Target, a bacterial cupin type-2 domain-containing protein: MKTITTLLLSLFSLLVYSQEFVGEFNKVRPDSAFENIHIHQISTNPNSTTFAIWVKNKVKIHKHVNHVEHIYITQGEGRFQLGSTTYHIEPGDLIIVPEDTWHGVSVTSDVPLRVISIQTPEFNGIDRIFKD

Starting design, an 88-residue minibinder: QLSRNEQANRLLREIYELVEEAKAKFGMSLSQLPPEIQEAVEKAQAIVERQIDGDDGFSEDDLRELRSIIRRLRRKIRRLRRRLRRAQ

A model of the two together, with the target as the first chain:
């Protein structure tokens, strides 16, 4: 009785903790050294998945057929391609990438680009199409 | 004659659709699917993440792995369906 109850409570606690975040985004740091791209999942549920992403050089042109991506720039600068248009991006910029839309970025700053990325709905990384 | 990227894109779409079909059919979120299915998705994620980072396109080894993941997903989804029917 007690052993089964303890196990169930432990499993439930793990699920609850993985769904909450209160903190300063600028203090979220990469887990390890990386050469180009580091992705840290902050939260996920059926409605959305939130990431912190660092980019040193570039993200290749790709698209998400079934997801909308909201990208908020918190550090760094770059050239962001959205569809057929390229934009300069800098901290404070918000980008809305519609479903099935080609996008990518080239970093132009010495510091890495750091972004909040929110995908809707839930994103497991597989909804990606790469350009030739 | 499809390029390796075109072949990989088709395989990734198939993986995506298999997982979405399973979620809908069984009324489960991604995190509620059995660990074996989640592990297969994670392997596909790793291939995709290397592709975003790398200078080269998808390799023949990548395509073989993606095809293997599809077969594994189909088998595990069938197993899940049988388990749920027995529980009724």
């Amino acid at each position: 009785m007690k052993t089964i109850t303890t196990l169930l409570l432990s499993l439930f606690s793990l699920l609850v903790y993985s769904q909450e975040f209160v903190g300063e985004f600028n203090k979220v740091r990469p887990d390890s050294a990386f050469e180009n791209i580091h992705i840290h999942q902050i939260s996920t549920n059926p409605n959305s998945t939130t990431f912190a992403i660092w980019v040193k050089n570039k993200v290749k042109i790709h698209k998400h057929v079934n997801h909308v991506e909201h990208i908020y720039i918190t550090q760094g600068e770059g050239r962001f391609q959205l569809g057929s248009t390229t934009y300069h991006i800098e901290p404070g910029d918000l980008i809305i990438v519609p479903e099935d839309t080609w996008h990518g970025v080239s970093v132009t700053s010495d510091v890495p680009l750091r972004v909040i990325s929110i995908q809707t709905p839930e994103f497991n990384g597989i909804d990606r199409i790469f350009k030739d | 004659q499809l390029s390796r990227n075109e072949q990989a894109n088709r395989l990734l779409r198939e993986i995506y659709e298999l997982v979405e079909e399973a979620k809908a059919k069984f009324g489960m979120s991604l995190s509620q699917l059995p660990p074996e299915i989640q592990e297969a998705v994670e392997k596909a994620q790793a291939i995709v993440e290397r592709q975003i980072d790398g200078d080269d396109g998808f390799s023949e080894d990548d395509l073989r792995e993606l095809r293997s993941i599809i077969r594994r997903l189909r088998r595990k989804i069938r197993r899940l369906r049988r388990r749920l029917r027995r529980a009724q």

The site consisted mostly of target loops. Binder helix 1 lay along target V65–H67 and I126–D132, while helix 2 and its flanking loops met target N124–F130, K60, N36 and I37. All structures and binding effects were predicted computationally, and none was measured. Each mutant was built on the baseline, the best design up to that point.

The first mutant, L30V/V41A/V48I, changed binder residues touching target N124 (L30, V41), I126 (V41), and R128 and F130 (V48). Its predicted affinity was essentially unaltered. A41 only grazed target I126, but the larger I48 now reached it, perhaps compensating.

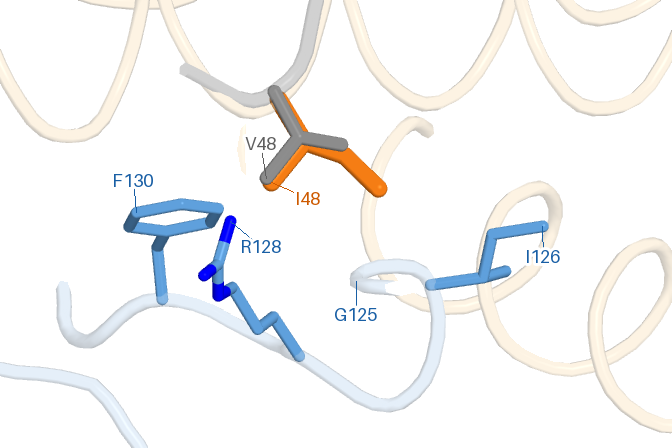
V48I near target I126, R128 and F130, with the old side chain gray, the new one orange and target residues blue. In every panel, a dashed line is a polar contact in that particular model; the description keeps to bonds found in a majority of the models.

Y16L/L30I/V41T replaced the helix 1 tyrosine lying against target N66, H67 and D127, along with L30 and V41. The predicted effect on binding was a large reduction. L16 shifted toward target I126, T41 made little contact, and binder R13 lost its hydrogen bond to target N66 and salt bridge to D127. The aromatic ring may have supported this polar network.

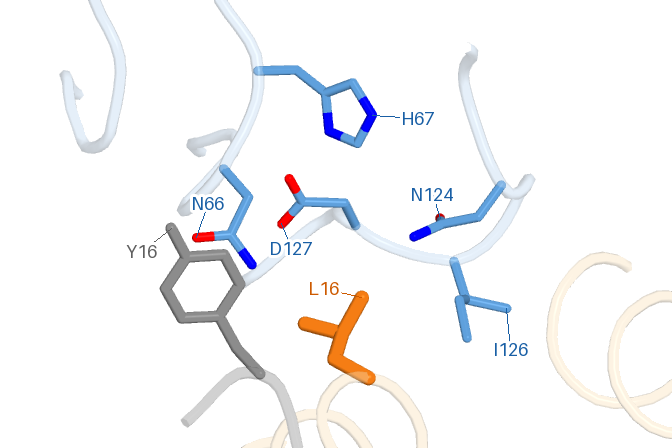
Y16L with target N66, H67, I126 and D127.

L30Q/V41I/I52L altered the same two neighbors of target N124, plus I52, which rested on target I37, R128 and F130. It was predicted to bind better and became the baseline. Q30 hydrogen-bonded to target N124, and I41 retained valine's contacts. L52 kept target R128 and F130, reached V59 and H62, and formed a backbone hydrogen bond with K60. Leucine, branching farther from the backbone, may fit this pocket better, although no substitution was isolated.

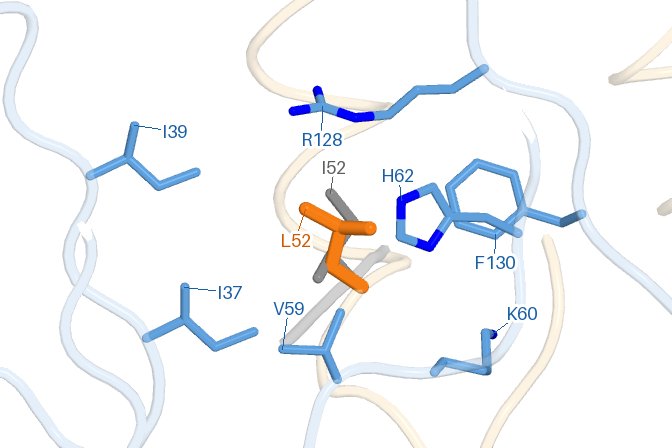
I52L with target I37, V59, K60, H62, R128 and F130.

In K23R/I41V/Q45F, the original K23 had grazed target E122, while I41 and, more lightly, Q45 met target N124 and I126. Predicted affinity was compromised. R23 gained a salt bridge to target E122 and F45 lay against G125, but binder Q51 and D56 lost hydrogen bonds to target K60. A bulky ring in helix 2 may have shifted the fit.

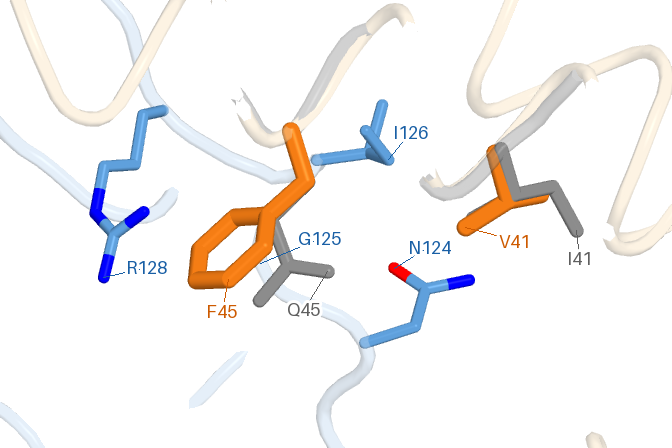
Q45F and I41V with target N124, G125 and I126.

L12M/Q51V/D53A changed residues near target I126 (L12), K60 and F130 (Q51), and N36 and I37 (D53). The predicted effect was neutral. M12 met target I126, V51 retained F130, and A53 stayed against I37 with a backbone hydrogen bond to N36. Neither polar side chain appeared essential.

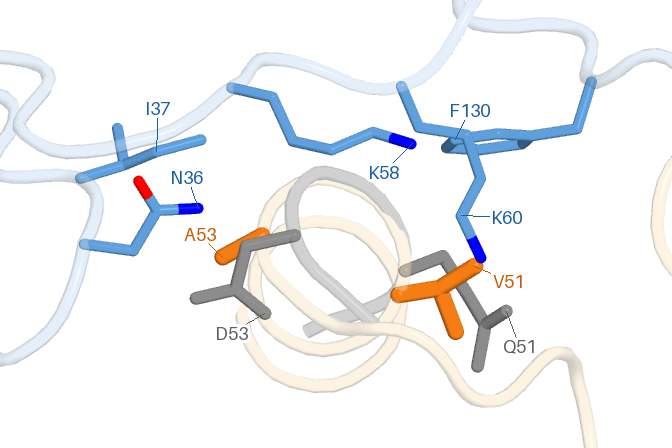
D53A and Q51V with target N36, I37, K60 and F130.

N9M/R13T/D53M replaced N9, which hydrogen-bonded to the target F130 backbone, R13, which engaged target V65, N66 and D127, and D53 beside target N36 and I37. It was modelled as a far worse binder. M9 and M53 touched target I129 and I37, respectively, and T13 scarcely reached the surface. Losing the polar anchors of helix 1 was the likely cause, since methionine cannot replace asparagine's amide and threonine lacks arginine's reach and charge.

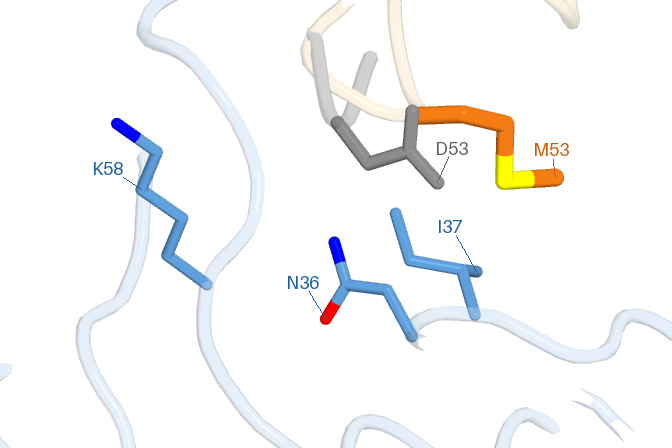
D53M with target N36, I37 and K58.

N9Y/I41N/E49V changed N9 again, with I41 beside target N124 and I126 and E49 against target I39. Predicted affinity was severely compromised. Y9 lay on target F130 and D132 without the backbone hydrogen bond, and V49 left target I39. A new hydrogen bond from N41 to the target N124 backbone apparently could not make up for these losses.

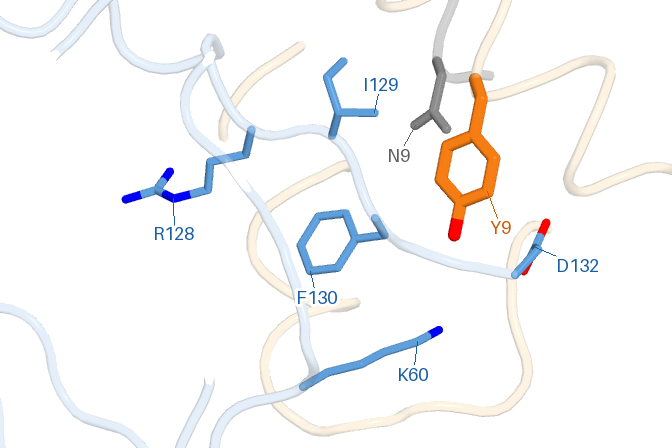
N9Y with target I129, F130 and D132.

N9M/Y16L/E49D altered the binder's partners for target F130, N66 and I39, respectively. The computed effect was a large reduction in binding. D49 formed a salt bridge with target R128, but M9 lacked the hydrogen bond to F130, and both L16 and R13 let go of target N66. Hydrophobic contact alone seemed a poor replacement along helix 1.

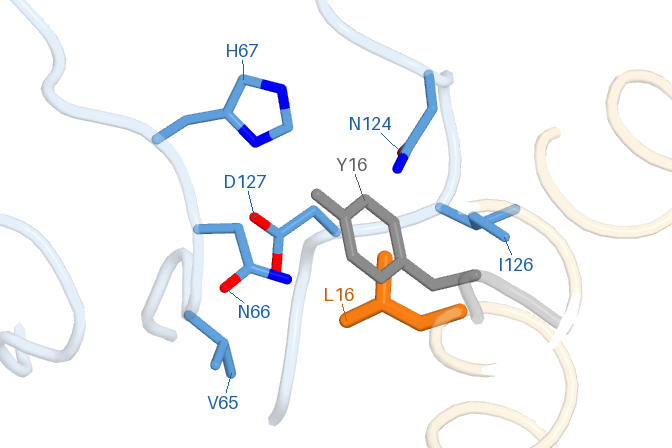
Y16L with target V65, N66, H67 and D127.

N9I/I41A/V48A combined a substitution at the target F130 backbone with two at the helix 2 contacts to target N124, I126, R128 and F130. It was predicted to bind far worse. I9 touched target F130 without hydrogen bonding, both alanines made only faint contact, and R13 lost its bonds to target N66 and D127. Both helices had probably loosened.

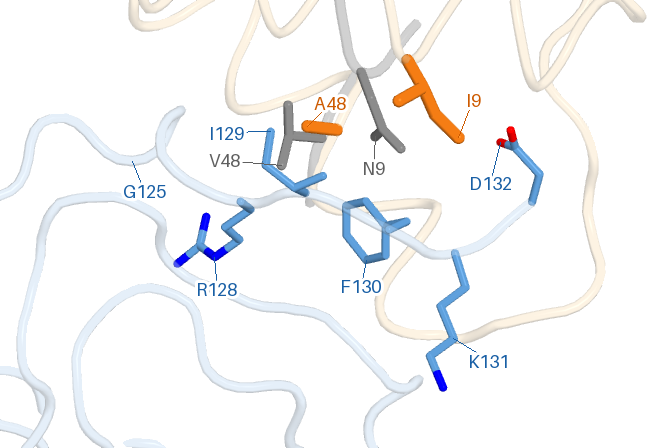
N9I and V48A with target R128, I129 and F130.

Y16T/Q30H/L52D replaced Y16 at target N66 and D127, Q30 at target E122 and N124, and L52 in the pocket by target V59 and F130. Predicted affinity fell sharply. T16 only brushed the target, and H30 lacked the hydrogen bond to target N124. D52 paired with target R128 but left V59, H62 and F130, suggesting that a charge could not replace nonpolar packing there.

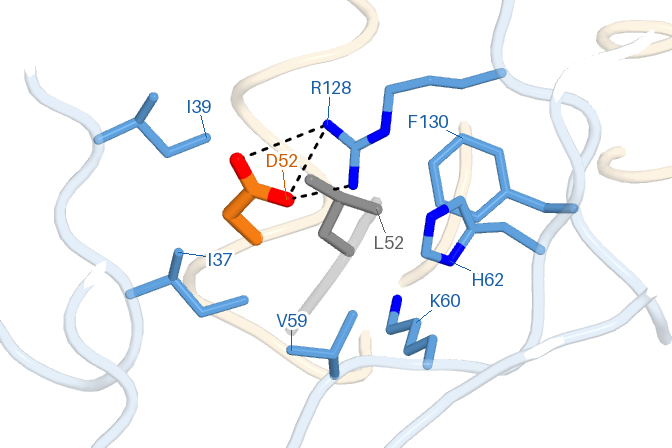
L52D with target V59, H62, R128 and F130.

Y16L/E42R/V48D changed Y16, the noncontacting E42, and V48 beside target R128 and F130. The modelled effect was again a large reduction. R42 made no lasting contact, and D48 formed a salt bridge with target R128 but lost F130. As with every Y16 replacement so far, binder R13 lost its hydrogen bond to target N66, supporting an organizing role for the tyrosine.

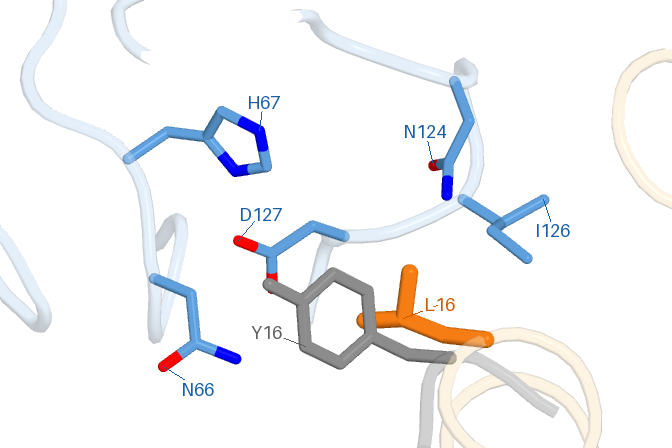
Y16L with target N66, I126 and D127.

Q30I/Q51A/D56E altered Q30, hydrogen-bonded to target N124, and two residues bonded to target K60. It was predicted to bind about as well as the baseline. I30 still touched target E122 and N124, and A51 and E56 kept backbone hydrogen bonds to K60. Such main-chain contacts probably depend little on the side chain.

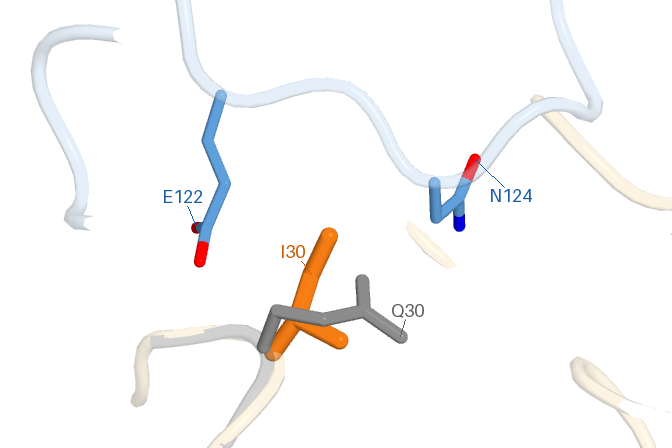
Q30I with target E122 and N124.

N5T/A8G/V48S changed N5, hydrogen-bonded to the target K131 backbone, the noncontacting A8, and V48 beside target R128 and F130. Predicted affinity improved, and this mutant became the baseline. T5 rested against target F130 and D132, G8 made no steady contact, and S48 hydrogen-bonded to target R128 and the G125 backbone. A small hydroxyl may suit these polar groups, though the gain belonged to the three substitutions together.

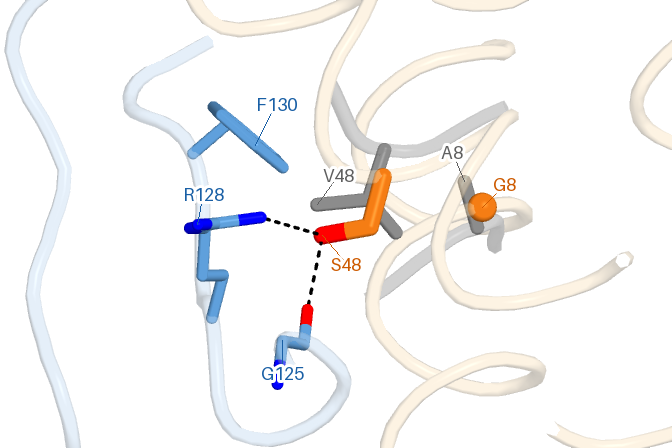
V48S and A8G with target G125, R128 and F130.

E17N/E49F/Q51V replaced the noncontacting E17, E49 at target I39, and Q51 at target K60 and F130. The predicted effect was neutral. F49 spanned target I37 and I39, and V51 preserved glutamine's contacts, but binder L52 lost its backbone hydrogen bond to target K60. Gains and losses may have cancelled.

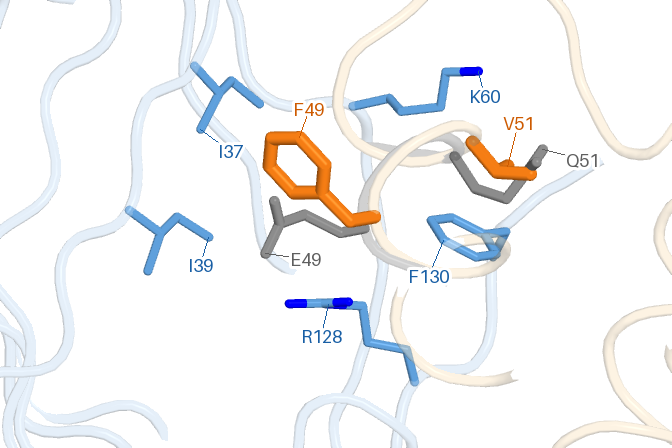
E49F and Q51V with target I37, I39, K60 and F130.

L12I/L52I/D53E changed L12, which skimmed target I126, L52 in its pocket, and D53, hydrogen-bonded to target N36. It was modelled as a worse binder. I12 met target I126, I52 traded target H62 for I37, and E53 lost N36. Binder S48 also lost its bond to target G125. The result agreed with a preference for leucine at position 52, without isolating it.

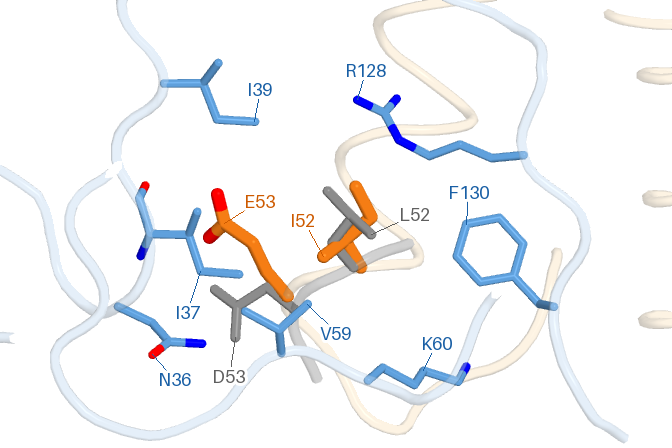
L52I and D53E with target N36, I37, V59 and F130.

E6D/Q45V/D55G altered E6, near the like-charged target D132, Q45 against target N124, and D55, salt-bridged to target K58. Predicted affinity was little changed. D6 stayed near target D132, V45 met target G125 and I126, and G55 made no lasting contact. The salt bridge was apparently dispensable or offset by the new packing.

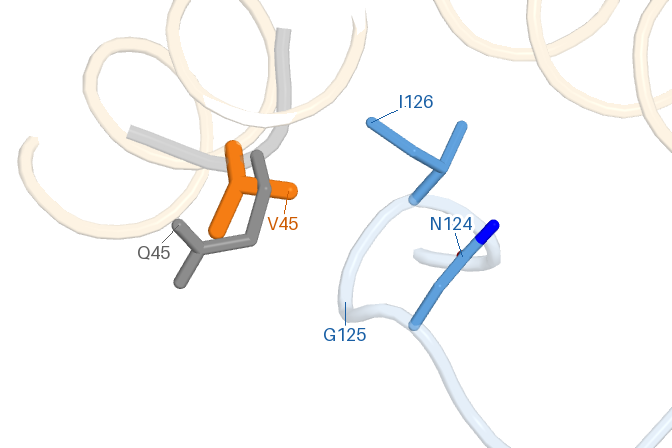
Q45V with target N124, G125 and I126.

S3T/Q30L/Q51V replaced residues hydrogen-bonded to target D132, N124 and K60, respectively. The computed effect was neutral. T3 lost contact, L30 lay against target E122 and N124 without hydrogen bonding, and V51 kept the backbone bond to K60. The lost side-chain bonds probably contributed little.

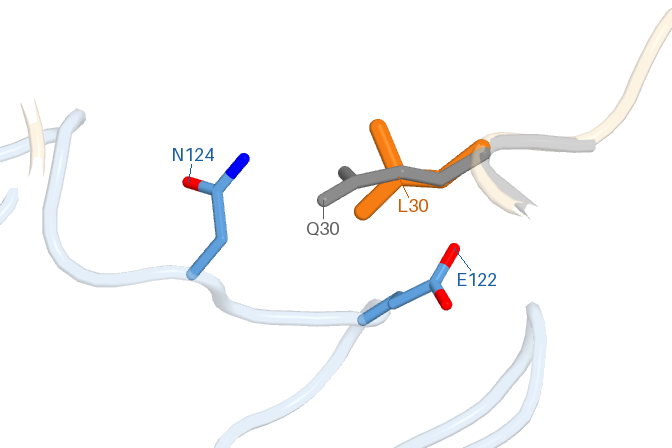
Q30L with target E122 and N124.

The best design carried L30Q/V41I/I52L and N5T/A8G/V48S. It was predicted to bind far better than the starting design, with a confidently modelled interface.

Final design: QLSRTEQGNRLLREIYELVEEAKAKFGMSQSQLPPEIQEAIEKAQAISERQLDGDDGFSEDDLRELRSIIRRLRRKIRRLRRRLRRAQ

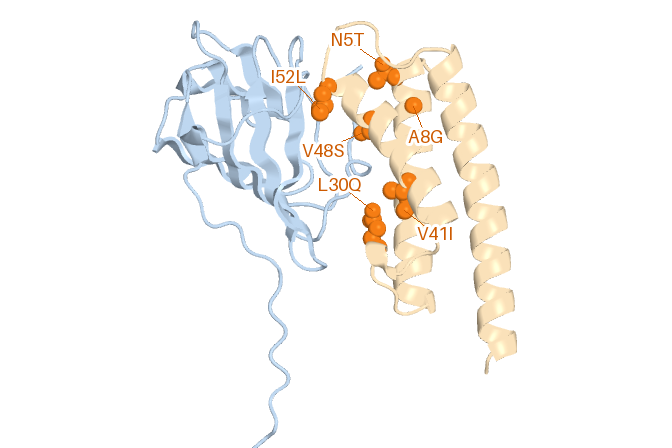
The final complex, with the target pale blue, the binder pale orange and side chains differing from the start as orange spheres.

For this target, the predictions favored keeping binder N9, R13 and Y16 on helix 1: an amide for the target F130 backbone, a long cation for target N66 and D127, and an aromatic ring beside them. Every mutant replacing any of these fared far worse, though always with other substitutions present. On helix 2, they favored leucine at 52 against target V59, H62 and F130, serine at 48 toward target G125 and R128, and isoleucine at 41 beside target N124. Binder positions 30 and 51 tolerated several side chains, and 53 accepted alanine. Changes to avoid, as far as grouped substitutions could show, included long side chains at 53, a bulky ring at 45, polar residues at 41, and aspartate at 48, 49 or 52, where salt bridges to target R128 appeared only in mutants predicted to bind far worse.